# Designing a minibinder for a HicB-like antitoxin domain

The binder covers a surface built from strands, neighboring loops and a helical face, with aromatic side chains set among small polar and charged ones. This surface belongs to a HicB-like antitoxin domain-containing protein from Gammaproteobacteria.

Target sequence: MWFTLGVETPKDKDSSYGIVVPALCNDRYSCYSASDSSKEIAAHSAEAIESILEEMLADGFDVLGLEDQGALAYREDEAYRFCDVWLQIEIDVSRYSGKSQRVNISLPESLLAVIDRKVENSDLYRDRSHFLAIAARNELC

Starting binder, 67 residues: QTESEQIREAIYEVLREEFGFTEEEIEEAKKKLEKMSKKKLKWFLKIAEIEYQNGNKNIKKLVRSFQ

A model of the two together, with the target as the first chain:
Amino acid sequence: MWFTLGVETPKDKDSSYGIVVPALCNDRYSCYSASDSSKEIAAHSAEAIESILEEMLADGFDVLGLEDQGALAYREDEAYRFCDVWLQIEIDVSRYSGKSQRVNISLPESLLAVIDRKVENSDLYRDRSHFLAIAARNELC
Amino acid sequence: QTESEQIREAIYEVLREEFGFTEEEIEEAKKKLEKMSKKKLKWFLKIAEIEYQNGNKNIKKLVRSFQ
């Protein structure tokens, strides 16, 4: 997955490169880092991203559902006005996605009908299983 | 008292008073922050203030993810 990095370049010798990863910043998570040199921005960013992805996996967050909006969108967001350089980094997220396992469950017929109608009427849900995974993650928050 | 020590004490005060960190959580943060350069500490303090102003209540994950 490609992640956009917002970078604040140092204004003097006593400041570091400040790093934010907007795709990993929301009401539940934050992803920030810093580097003393420009050469280490990628390494520090990767370490920070992977640390948050591990927390997301442990919390049951849908890592495959993450979206990066791109530098053009983030640079216009007031929350990221402090950034003056925008970079991208590719991180392999496959180890944080969790594996699907087939299970058999029984639910009330009327509940299944409501679920199936909502899945049919919304592009947020791929199928019944995806709806149930989202609902379970929301309840576990 | 060094400038780094002053900045760290300011960070601990922000975490305690504005984010509601327990003393146990502060001690865990100290382990990470004591290894950071003055430059990184200044950046951390700035980000904590930005996150507080934006109402971000998950600042505890920031301390654990910061490199």

All structures here are computed, so every effect on binding is a prediction, not a measurement. Each variant is made from, and compared with, the best design so far, called the working design. Target residues are marked as such; all others are the binder's.

## Helices 3 and 4 and the binder's tail

What does K38Y/S65H do to the starting design? The modelled interaction is about unchanged, and neither edit is kept. The start has no reliable docked position to compare. In the variant, Y38 in helix 3 grazes target D14, while H65 in helix 4 hydrogen-bonds to target S51 and E55 and rests against I52.

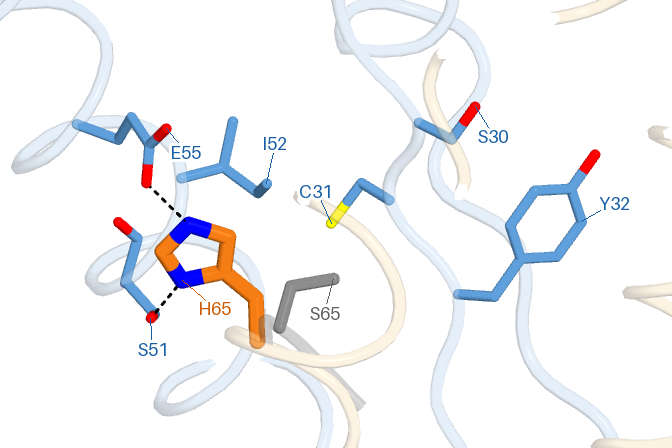
S65H near target S51, I52 and E55, with the old side chain gray, the new one orange and target residues blue. These views use one predicted model apiece and draw its polar contacts as dashes; the text follows the consensus of the predictions, so the two can differ.

How does W43F fare in helix 3? It is expected to help and enters the working design. F43 lies against target G18, S33, A34 and F82. The smaller ring may fit this patch better, though tryptophan's placement is too uncertain to confirm that.

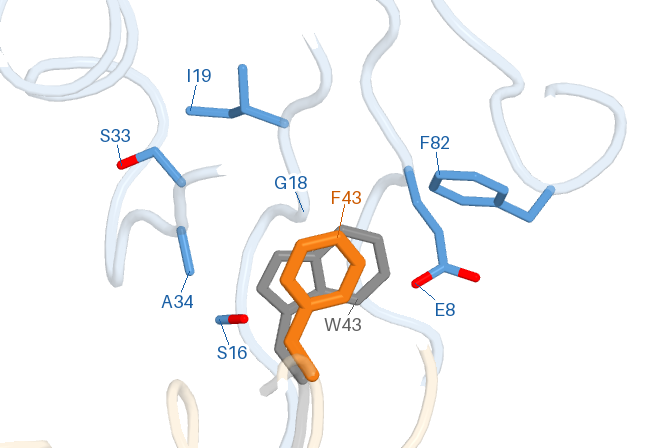
W43F with target G18, S33, A34 and F82.

What follows from L62V in helix 4? The score is about level, so leucine stays. Both side chains touch target Y32. Valine also meets target S30, and N58 gains hydrogen bonds nearby, without a net benefit.

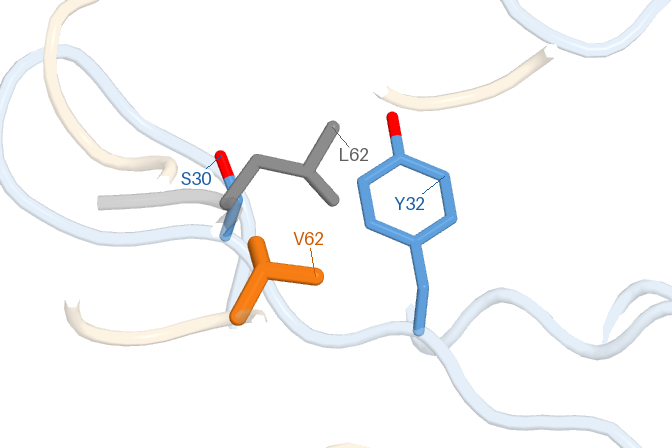
L62V beside target S30 and Y32.

And N54Y, in helix 3? No real change is predicted, and it is dropped. Asparagine has no lasting target contact. Tyrosine reaches target A79, and N56 bonds to the backbone of target N26, but these additions seem to count for little.

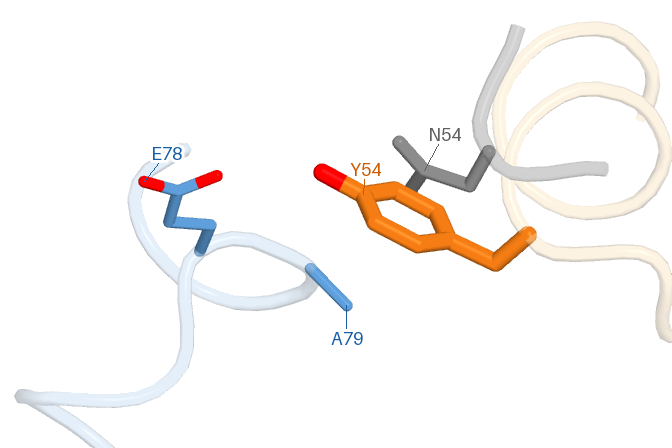
N54Y near target E78 and A79.

Does E51L, in the same helix, shift the prediction? It scores about the same and is set aside. Glutamate's hydrogen bond to target Y32 gives way to a glancing contact with target S30, while K61 gains a salt bridge to target E55.

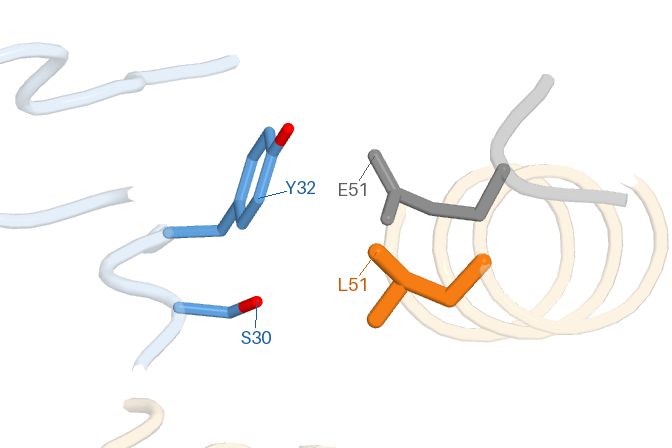
E51L with target S30 and Y32.

What about F66Y in the tail? The modelled interaction holds steady, and phenylalanine remains. Either ring covers target Y32, S33 and A34, and the added hydroxyl finds no bonding partner on the target.

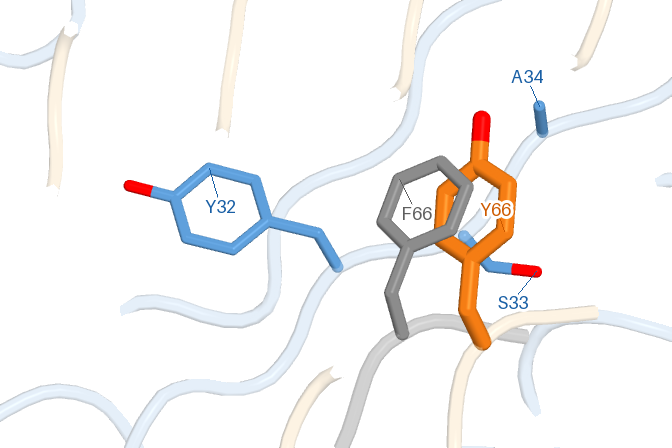
F66Y against target Y32, S33 and A34.

## Facing the target's helix and loops

How does K40Q/S65H compare? The modelled interaction gets stronger, and both edits are kept. In helix 3, Q40 preserves lysine's contact with target A34 and adds a hydrogen bond to its backbone. Where serine only touches target I52, the longer H65 also bonds to target S51 and E55. N58 and K61 gain polar contacts too. Neither edit is tested alone, so the credit cannot be divided.

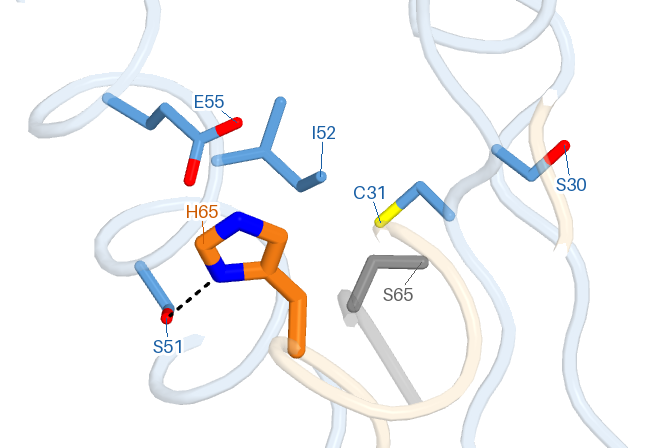
S65H with target S51, I52 and E55.

What happens with the charge reversal K38E? The prediction barely moves, and lysine stays. The salt bridge to target D14 disappears, and Q40 switches its hydrogen bond from target A34 to D36. That bridge appears dispensable.

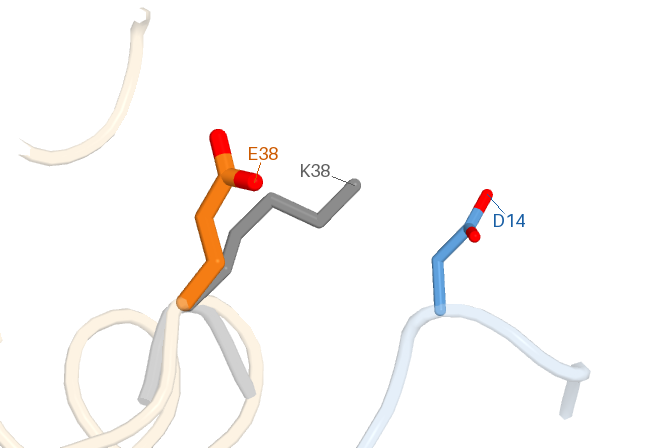
K38E near target D14.

What does Q67E do at the binder's last residue? It is expected to hurt and is discarded. Q67 uses its backbone to bond with target S33, A34 and H44, and only the H44 bond survives. The new negative charge also sits near target E47, probably causing repulsion.

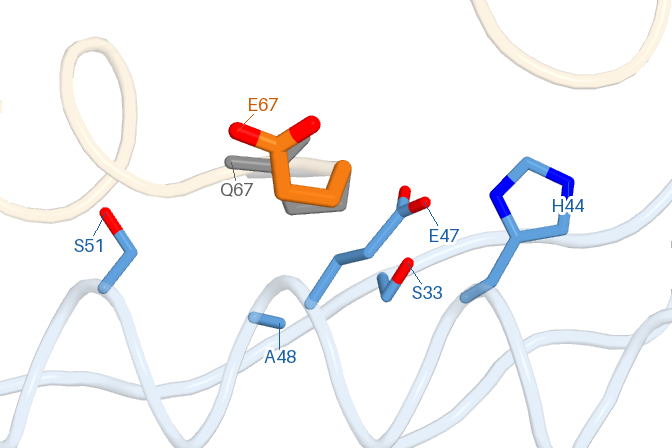
Q67E with target S33, H44 and E47.

And Q67H at that position? It is inferior by the score, so glutamine remains. The backbone pairing moves from target A34 to Y32, and the side chain leaves target E47 for S51. Q40 also loses its A34 bond. Both replacements at 67 disturb the tail's pairing with the strand, a plausible shared cause.

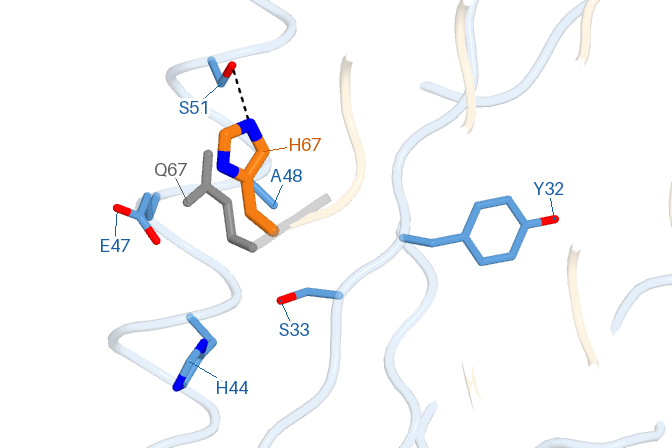
Q67H with target Y32, S33, A48 and S51.

How does Q40V fare? It comes out about even and is not adopted. Valine rests on target A34 and S35, but its side chain cannot hydrogen-bond. Glutamine's bond to the A34 backbone therefore looks optional.

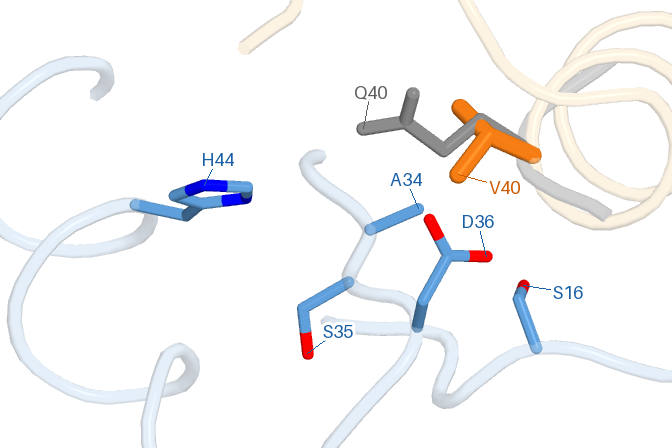
Q40V beside target A34 and S35.

What comes of N58I, in the loop between helices 3 and 4? The modelled interaction gets much weaker, and the edit is rejected. Asparagine bonds to the backbones of target N26 and Y29 while nestling against R28 and Y29. Isoleucine keeps only the R28 contact, and Q67 loses its pairing with target A34. The amide probably anchors this loop as a hydrocarbon cannot.

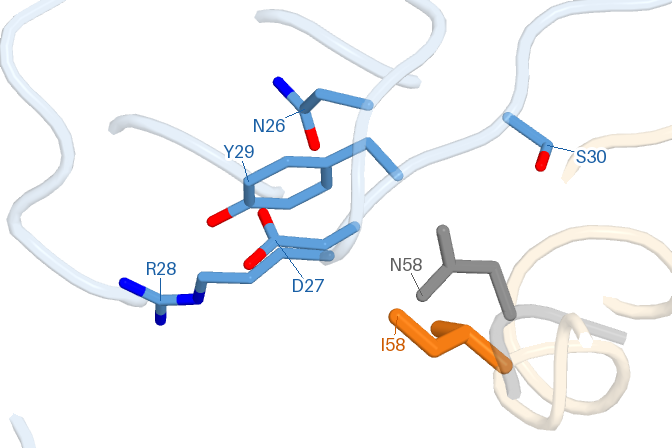
N58I with target N26, R28 and Y29.

## Along the target's strand

What is the effect of I50M in helix 3? It is superior by the score and is carried forward. Isoleucine makes no consistent target contact, whereas methionine reaches target Y32. Its longer, flexible chain likely suits that aromatic ring.

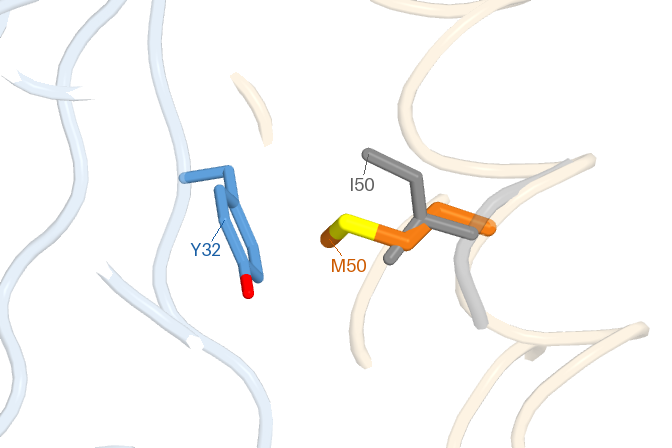
I50M beside target Y32.

What does E51L do in this working design? Here it is expected to help, and it is kept. Glutamate's hydrogen bond, now to target S30, becomes a light touch, and R64 and Q67 each lose a contact. The contacts do not explain the gain. The earlier neutral result suggests that the surrounding sequence matters.

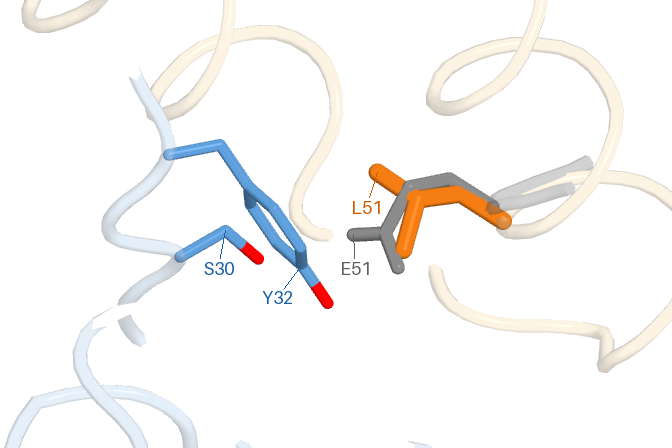
E51L near target S30 and Y32.

How does the pair I47M/F66Y perform? The modelled interaction becomes far weaker, and both edits are dropped. M47 in helix 3 keeps isoleucine's contact with target Y32 and adds F82. Y66 leaves target Y32 and A34, bonds to S33 and lies against H44, E47 and A48. K38, K39 and Q40 all lose contacts, suggesting a shifted binder. F66Y alone was neutral earlier, but I47M is never isolated, so the cause may be that edit or the combination.

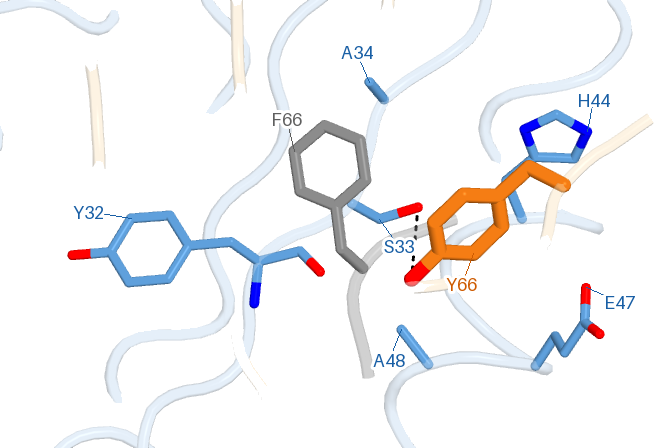
F66Y with target Y32, S33, H44 and E47, the old binder laid onto the new pose.

## The interface from helix 3 to helix 4

What does S37T change, just before helix 3? Predicted binding is essentially the same, so serine stays. Both hydroxyls bond to target D36, and threonine's extra contact there brings no evident benefit.

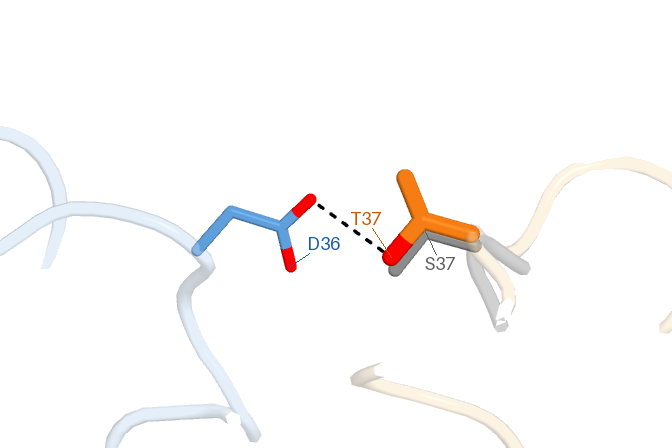
S37T beside target D36.

Where does K38I/K61R leave the design? The pair is expected to hurt and is not kept. I38 gives up the salt bridge to target D14. In helix 4, R61 retains lysine's bridge to target E55 and adds one to D59, but bonding to the backbone of target R28 brings two positive charges close. K39, Q40 and K42 lose contacts as well. Since K38E loses the D14 bridge harmlessly, arginine is a suspect, though an unproven one.

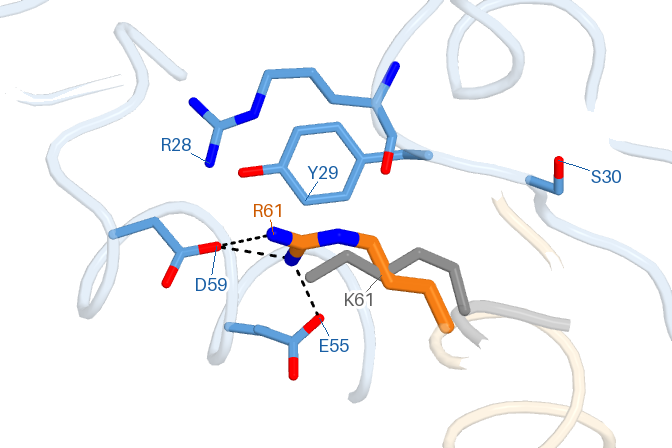
K61R with target R28, E55 and D59.

What is the outcome of L62V/V63I in helix 4? The modelled interaction strengthens, and both edits join the working design. V62 touches target S30 as well as Y32, while neither residue at 63 holds a target contact. N56 and N58 gain hydrogen bonds to target S30, and K61 gains one to the backbone of target R28. L62V alone was neutral in an earlier design, so the gain may depend on I63 or on the intervening edits.

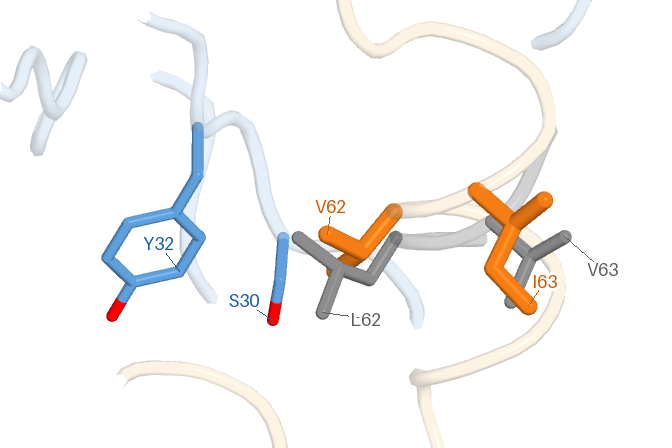
L62V/V63I near target S30 and Y32.

How does K39R fare in helix 3? By the score it is inferior, and lysine stays. Both residues bond to the backbone of target K13 and lie along D14, S15 and S16. R39 adds a bond from its backbone to target S16 but loses contact with D36. Its bulkier tip may fit less well between these loops.

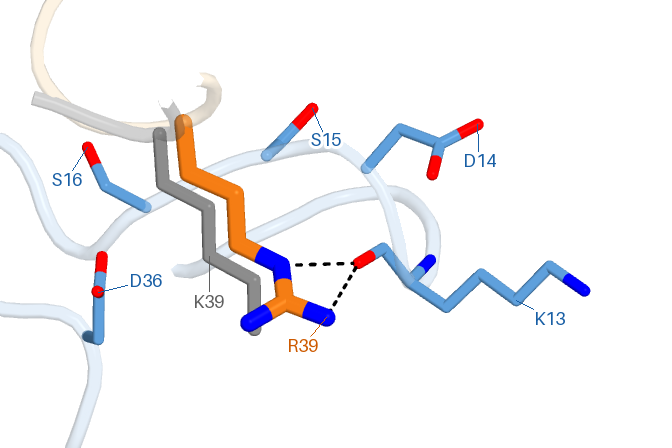
K39R with target K13, D14, S15, S16 and D36.

## What this target wants from a binder

The best design carries K40Q/W43F/I50M/E51L/L62V/V63I/S65H. It is far superior to the start by the score, and its interface is confidently predicted.

Final binder: QTESEQIREAIYEVLREEFGFTEEEIEEAKKKLEKMSKKQLKFFLKIAEMLYQNGNKNIKKVIRHFQ

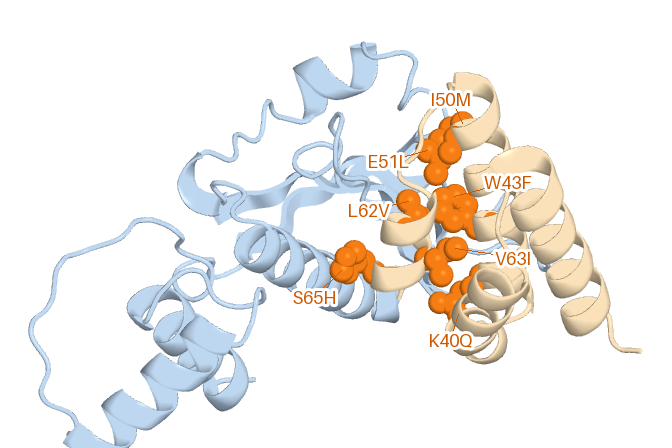
The whole final complex, with the target pale blue, the binder pale orange and side chains that differ from the start as orange spheres.

The predictions favor nonpolar cover over the target's strands: phenylalanine at 43 against target G18, S33, A34 and F82, with I47, M50, V62 and F66 around target Y32. Leucine at 51 is favored only in the later design.

Around this core, they favor precise polar contacts. These include asparagine at 58 for the backbones of target N26 and Y29, glutamine at 67 with its backbone paired to target A34, and lysine at 39 along the target's K13–S16 loop. H65 bonds to target S51 and E55, although its benefit appears only alongside K40Q. Positions 37, 38, 40 and 54 tolerate the single edits tried.

The predictions argue most strongly against isoleucine at 58 and the I47M/F66Y pair. They also disfavor glutamate or histidine at 67, arginine at 39, and K38I/K61R.